Designing a minibinder against an activator of HSP90 ATPase

The binder covers a mixed surface on an activator of HSP90 ATPase from Ktedonobacteria. A helix bearing acidic and aromatic side chains lines part of the site, and strands and loops supply the rest.

The target sequence, possibly one domain of the protein: MSEIVQELTIEATPENVFHALTLPDGIAGWWSNHVTAEPKVGSLTEVSFENGGIFKLEITELEVGKKVHWRVRLSPHNWEGSTITWNLAPIPQGTSLLFGQHDLTVGDTGYSIEETRAGWEYFLGSLKSYLETGKGTPYVY

The starting binder, 66 residues long: RITRLEYAALMMAGPQTIWAIRQQNKEAREAAAKGRKSKYRVRFTEEELRAMLDGFRAYLDERLAQ

The two are predicted to dock like this:
């Protein structure tokens, strides 16, 4: 069992961060431009990469401006059963974001835990840039 | 040239055909275990897919900034 935890400050309101994590055009701003999503417990957020893999992420906890939790239902990297947690708190500069991915399966999938951590570091930077400037670095072609 | 973080993002998303084949194989195997048909058949072993990923990684390694 492995865990990834990353914390960052975003100069945007917690509500804006929440929308970037839960709405299709929000997620498309920082992660991938092929997204379906609905901000509702039990719904699947689907993030796909053209001609590639699909993440299916079930929303298990949701609190506007505070919390988005995903259970991984499908992943090209064998993440199934892990949880991804986004916790938001207001601060004077905007939002303190605590990202986590928990209960990662140990295994040889060709995409290591250290690479997963670095990949999230990249896309968390994309999220911050999207929210602060209007322009992220999602995976596009 | 690419950065360490760009390398990791490309591994998450970039070997698209390989990820799609792995997911299709997974669906085909699950269907077979239930005695059902899938629109996919298993095309490569996990070992062969691993070798393809290693090739893509070698390509990225050549482009990684120091």
């Amino acid at each position: 069992m492995s865990e990834i935890v990353q914390e960052l400050t975003i100069e945007a309101t917690p509500e804006n961060v929440f929308h970037a994590l839960t709405l299709p055009d929000g997620i498309a701003g920082w992660w991938s431009n092929h997204v379906t999503a609905e901000p509702k417990v039990g719904s699947l957020t689907e993030v796909s990469f053209e001609n590639g893999g699909i993440f299916k992420l079930e929303i298990t906890e949701l609190e506007v401006g505070k919390k988005v939790h995903w259970r991984v239902r499908l992943s090209p990297h064998n993440w199934e059963g892990s949880t991804i947690t986004w916790n938001l708190a207001p601060i004077p500069q905007g939002t303190s974001l605590l990202f986590g991915q928990h209960d990662l399966t140990v295994g040889d999938t060709g995409y290591s835990i250290e690479e997963t951590r670095a990949g999230w570091e990249y896309f968390l930077g994309s999220l911050k840039s999207y929210l602060e400037t209007g322009k992220g670095t999602p995976y596009v072609y | 040239r690419i950065t360490r973080l760009e390398y990791a993002a490309l591994m998450m998303a970039g070997p698209q055909t390989i990820w799609a084949i792995r997911q299709q194989n997974k669906e085909a195997r699950e269907a077979a275990a239930k005695g059902r048909k899938s629109k996919y058949r298993v095309r490569f072993t996990e070992e062969e897919l691993r070798a393809m990923l290693d090739g893509f990684r070698a390509y990225l390694d050549e482009r990684l900034a120091q």

The binder's first helix lies across this surface, while its second approaches the target's D108, G110 and E115. All structures and outcomes here are computed at the interface rather than measured. Each step mutates the binder and is compared with the best design so far.

E6->M/A8->Q/R57->S comes out behind the starting design in the prediction. The variant cannot be placed reliably, so only the old contacts offer clues. On the first helix, E6 rests against the target's Y122, and A8 sits by A118 with a backbone hydrogen bond to Y111. On the second, R57 forms a salt bridge with the target's E115 that serine cannot reproduce.

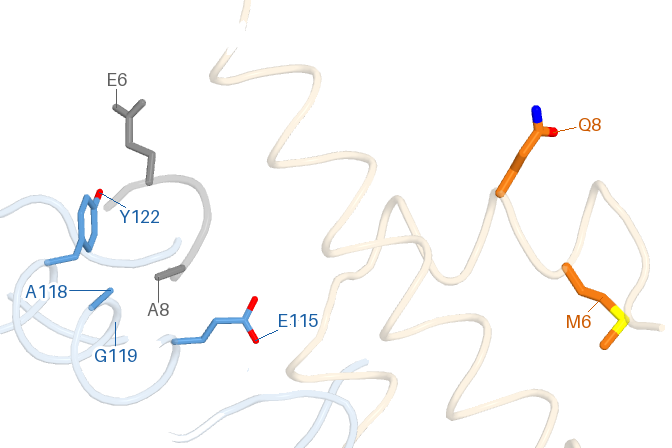
A8->Q and E6->M overlaid on the earlier pose near the target's E115, A118 and Y122, with old side chains gray, new ones orange and target residues blue. Throughout, dashed lines are the polar contacts of just the one model drawn; only those that persist from model to model count as bonds in the text.

E6->R/Y7->N/A8->V, all on the first helix, also scores below the start, with an uncertain pose. The binder's Y7 only grazes the target's E115, so it has little contact to lose. Reversing the charge beside the target's Y122, or crowding A118 with valine, may matter more.

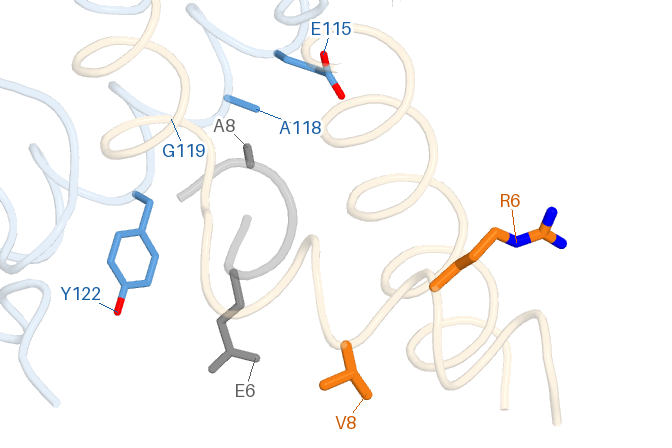
A8->V and E6->R overlaid on the earlier pose near the target's A118, G119 and Y122.

A13->W/G14->T/L53->T is computed to be unfavorable, and no dependable complex emerges. The binder's A13 nestles against the target's F49 and Y139, where tryptophan may not fit. G14 hardly reaches Y139, and L53, on the second helix, leans on the target's G110.

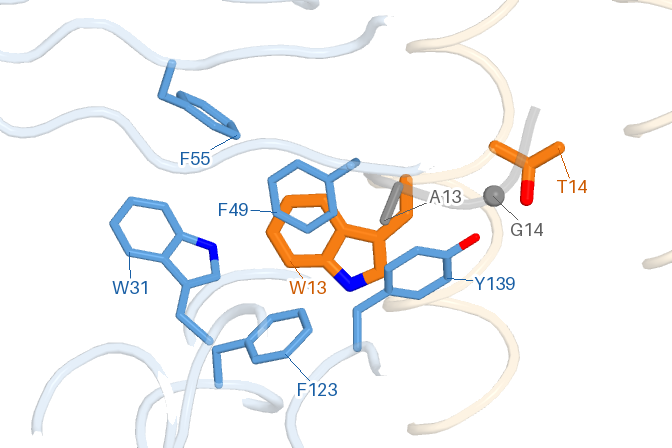
A13->W and G14->T near the target's F49, F55 and Y139.

L5->A/Q16->M/Q23->R comes out behind, its placement unresolved. Alanine shortens the binder's L5, which covers the target's A118, E121 and Y122. Methionine lacks the amide with which Q16 can hydrogen-bond to the target's Y139 and Y141, and arginine replaces a glutamine bonded to the backbone of the target's I54.

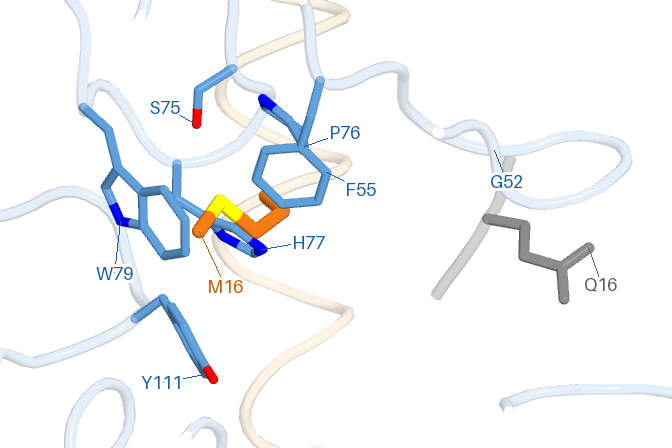
Q16->M overlaid on the earlier pose near the target's G52, F55, P76 and H77.

For E6->W/A9->W/Q23->V, the prediction is unfavorable and the pose unreliable. The binder's E6 and A9 both face the target's Y122, and a pair of tryptophans may crowd it. Valine at 23 has no polar side chain to offer the target's I54 backbone.

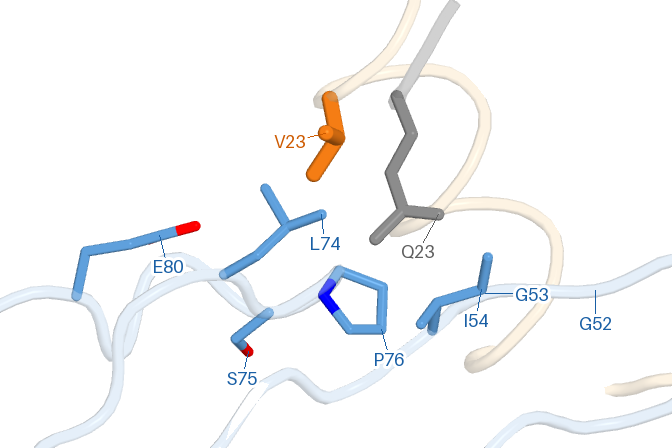
Q23->V overlaid on the earlier pose near the target's G53, I54 and P76.

M12->T/W19->Q/R50->E scores below the start, without a settled pose. The binder's M12 reaches among the target's W79, Y111 and F123, and W19 covers P76 and H77, so the replacements remove hydrophobic bulk. On the second helix, glutamate puts a like charge where R50 pairs with the target's D108. Any of these could be costly.

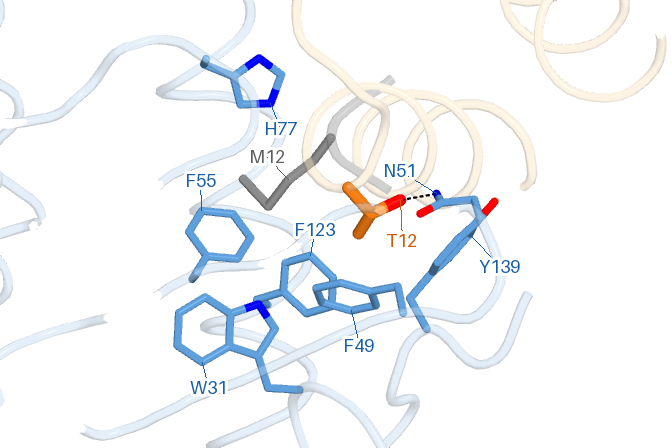
M12->T near the target's W31, F49, H77 and F123.

L5->F/A9->S/A20->K falls behind in the prediction and yields no trustworthy complex. The binder's L5 and A9 flank the target's Y122, and A20 lies against G52. An approach that close may leave little room for lysine, though the mutations cannot be judged separately.

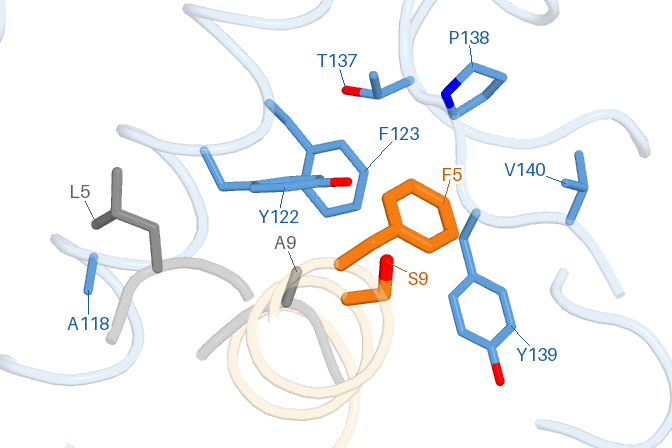
L5->F and A9->S overlaid on the earlier pose near the target's A118, Y122 and F123.

L5->M alone is computed to be unfavorable. Methionine keeps a hydrophobic side chain where leucine meets the target's A118, E121 and Y122, yet the pose becomes uncertain. The contacts do not explain why.

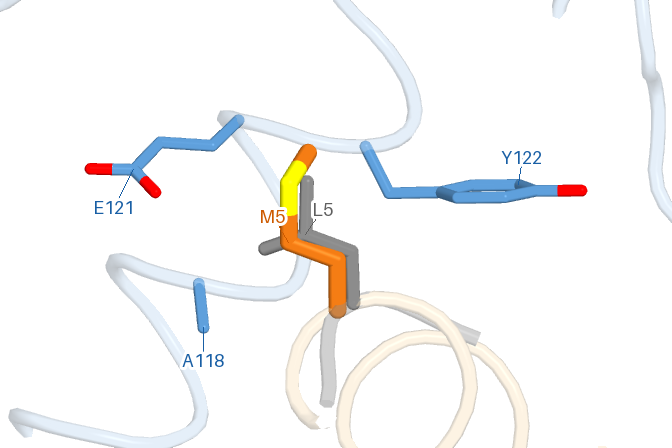
L5->M beside the target's A118, E121 and Y122.

L5->M/P15->V/L53->R comes out far ahead in the prediction and replaces the start as the best design so far. The binder's M5 lies against the target's E121 and Y122, and R53 keeps leucine's contact with G110. P15, within the first helix, had no consistent partner, whereas V15 touches the target's H77. Proline cannot donate a backbone hydrogen bond, so its removal may also steady the helix. Nearby, the binder's A13 and Q16 gain hydrogen bonds to the target's N51.

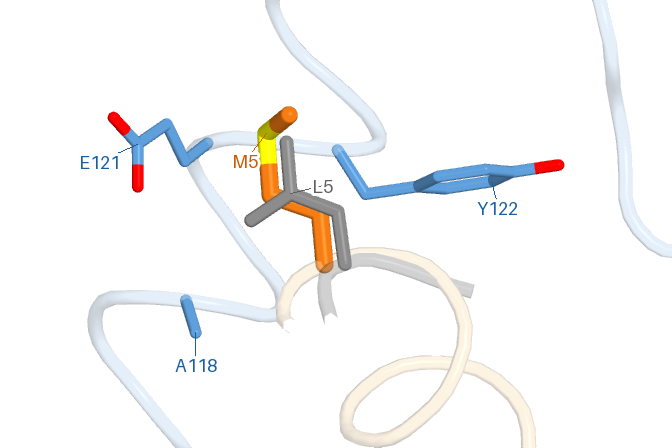
L5->M with the target's A118, E121 and Y122.

M5->Q/Y7->I/A13->N scores far below this new best. The binder's N13 hydrogen-bonds to the target's N51 and Y139, but Q5 only brushes the target helix, I7 has no regular partner, and R4 loses its salt bridge to the target's E121. The new bonds seem unable to offset a looser hold on that helix.

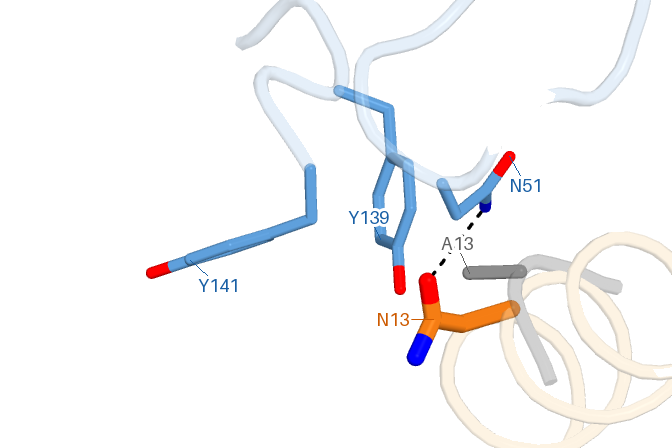
A13->N near the target's N51, Y139 and Y141.

R53->L scores about level, and the binder keeps R53. Leucine only skims the target's T109 and G110, so arginine's closer contact appears to add little. This variant differs from the lone L5->M variant only at position 15, which points to P15->V as the main source of the earlier gain.

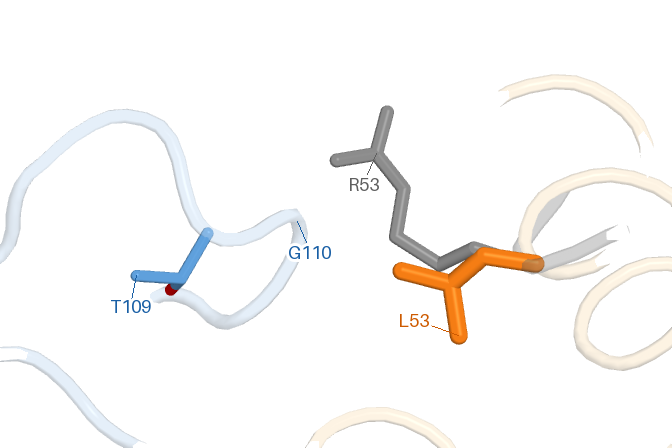
R53->L beside the target's T109 and G110.

Y7->R is computed to be favorable and is carried forward. Where tyrosine scarcely reached the target's E115, arginine lies along it and forms a salt bridge. Since this is the only mutation, the gain belongs to it, probably through pairing a long, positive side chain with the acid.

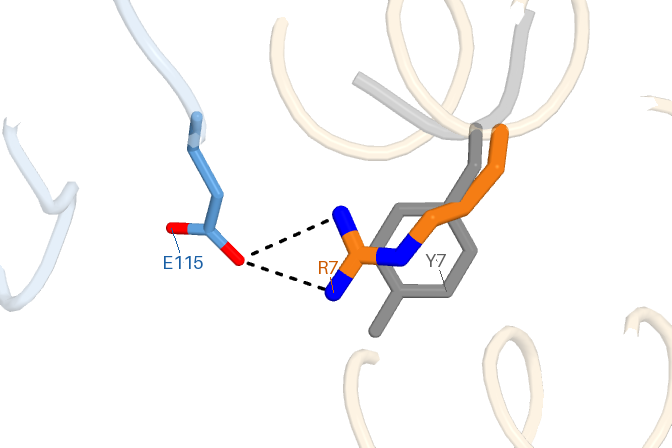
Y7->R beside the target's E115.

M5->Q/R7->M/L10->K comes out far behind in the prediction, with no reliable placement. Methionine cannot keep the binder's new salt bridge to E115, and polar glutamine again replaces M5 beside the target's Y122. The binder's L10 had only a marginal contact with the target's Y139.

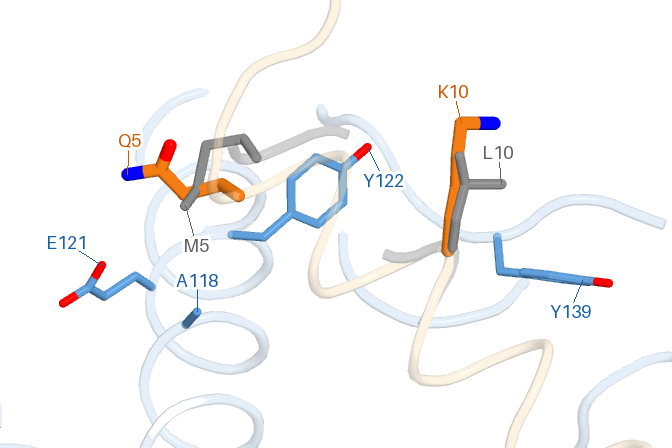
M5->Q and L10->K near the target's A118, E121, Y122 and Y139.

A9->R/M12->Y/G14->F scores above the best design so far, and all three mutations are kept. The binder's R9 retains alanine's contacts with the target's Y122 and Y139, adding hydrogen bonds that include Y122 and the T137 backbone. Y12, like methionine, meets the target's H77 and F123, but it also reaches F49 and F55 and hydrogen-bonds to W31. A ring with a polar tip plausibly suits this aromatic pocket. Position 14 has no lasting target contact before or after, and no mutation can be credited alone.

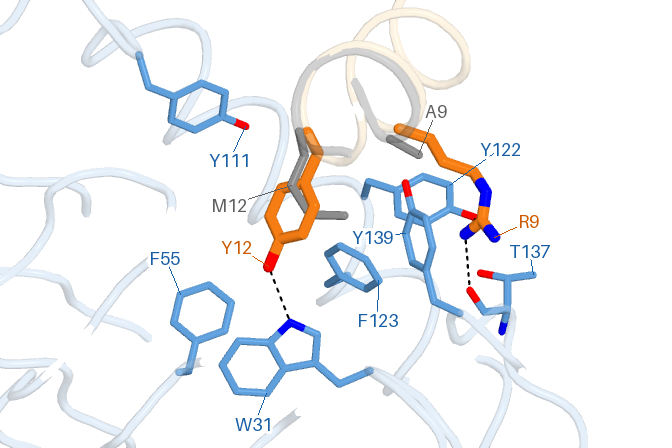
M12->Y and A9->R among the target's W31, F55, Y122, F123, T137 and Y139.

With A8->Q/Q16->E/R53->E, the design drops far behind in the prediction. The binder's Q8 still meets the target's A118, but neighboring M5 loses A118 and E121, and R4 loses its salt bridge. E16 keeps a hydrogen bond to the target's N51 but leaves H77, while the bond from position 53 shifts from the target's T109 backbone to G110. Bulk at 8 may displace the helix, and added negative charge may suit this partly acidic site poorly.

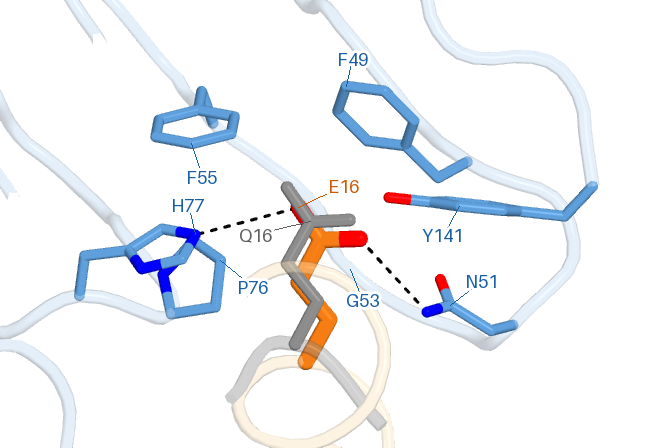
Q16->E near the target's F49, N51, G53, P76 and H77.

R9->I/V15->A/A20->V comes out about even and is not kept. The binder's I9 trades arginine's hydrogen bonds for hydrophobic contact with the target's Y122, F123 and Y139. A15 keeps the target's Y111 but loses H77, and V20 still meets G52. Unless the effects cancel, the hydrogen bonds at 9 are replaceable, and position 15 may need the absence of proline more than it needs valine.

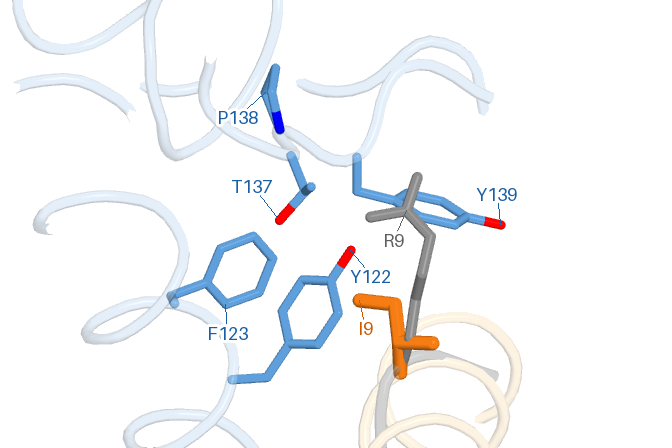
R9->I among the target's Y122, F123, T137 and Y139.

M5->L/R9->A/R53->L, which restores three starting residues, is computed to be strongly unfavorable. The binder's L5 loses its hold on the target helix, A9 keeps only Y122, and L53 moves from the T109–G110 loop to E115. Since R53->L was neutral earlier, positions 5 and 9 are the likelier causes. Leucine at 5 scored above methionine in the starting design, so that preference may depend on the surrounding residues.

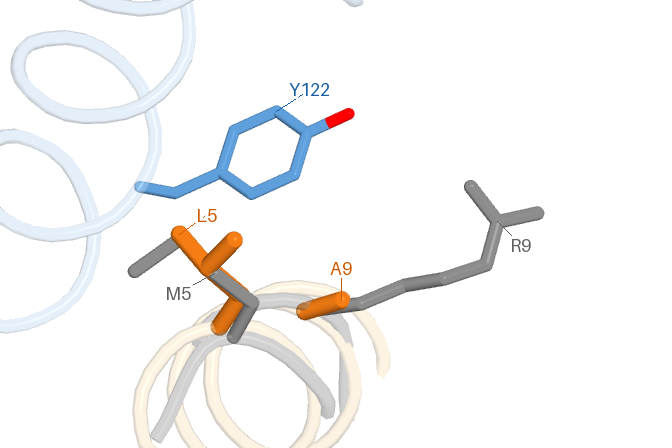
R9->A and M5->L near the target's Y122, with the old binder overlaid on the new pose.

R7->V/Y12->R/R53->W scores far below the best design so far, and its pose is indeterminate. Valine cannot pair with the target's E115, and arginine at 12 would bring charge into the aromatic pocket. Tryptophan replaces an arginine bonded to the target's T109 backbone. Their separate costs are unknown.

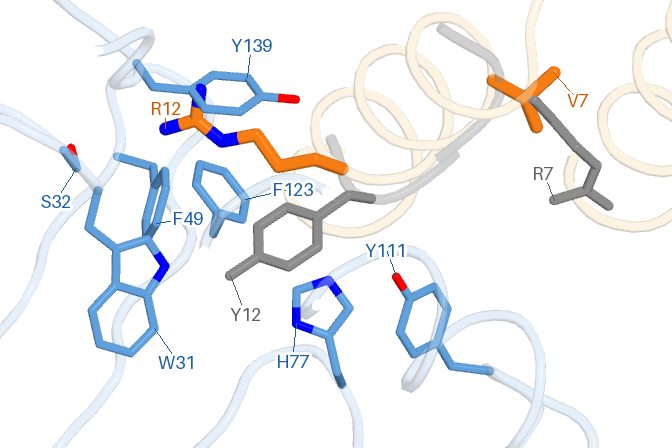
Y12->R and R7->V overlaid on the earlier pose near the target's W31, F49, H77 and F123.

The best design overall carries L5->M/Y7->R/A9->R/M12->Y/P15->V/G14->F/L53->R. It comes out far ahead of the start in the prediction, with a confidently modelled interface.

Its sequence: RITRMERARLMYAFVQTIWAIRQQNKEAREAAAKGRKSKYRVRFTEEELRAMRDGFRAYLDERLAQ

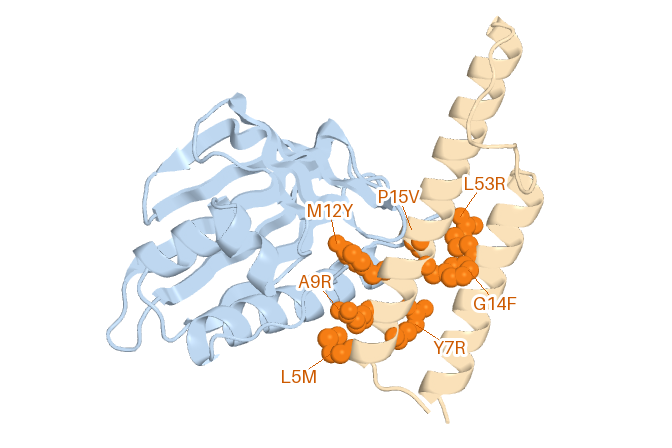
The final complex, with the target pale blue, the binder pale orange and side chains that differ from the start as orange spheres.

The predictions favor a binder whose first helix carries most of the interface. Positive side chains at 4 and 7, joined by R57 on the second helix, pair with the target's E121 and E115. Methionine at 5 and arginine or perhaps isoleucine at 9 cover the target's Y122, and tyrosine at 12 fills the pocket of W31, F49, F55 and F123. The binder's Q16 bonds to the target's N51, and W19 covers L74 and P76, though neither is tested alone. Small side chains suit 8 and 13, and a small hydrophobic one suits 15 and 20.

The clearest thing the predictions disfavor is proline at 15. With less certainty, because these mutations come in groups, they also argue against glutamine at 5, bulk at 8 or 13, a small or charged residue at 12, and added acids at 16, 50 or 53.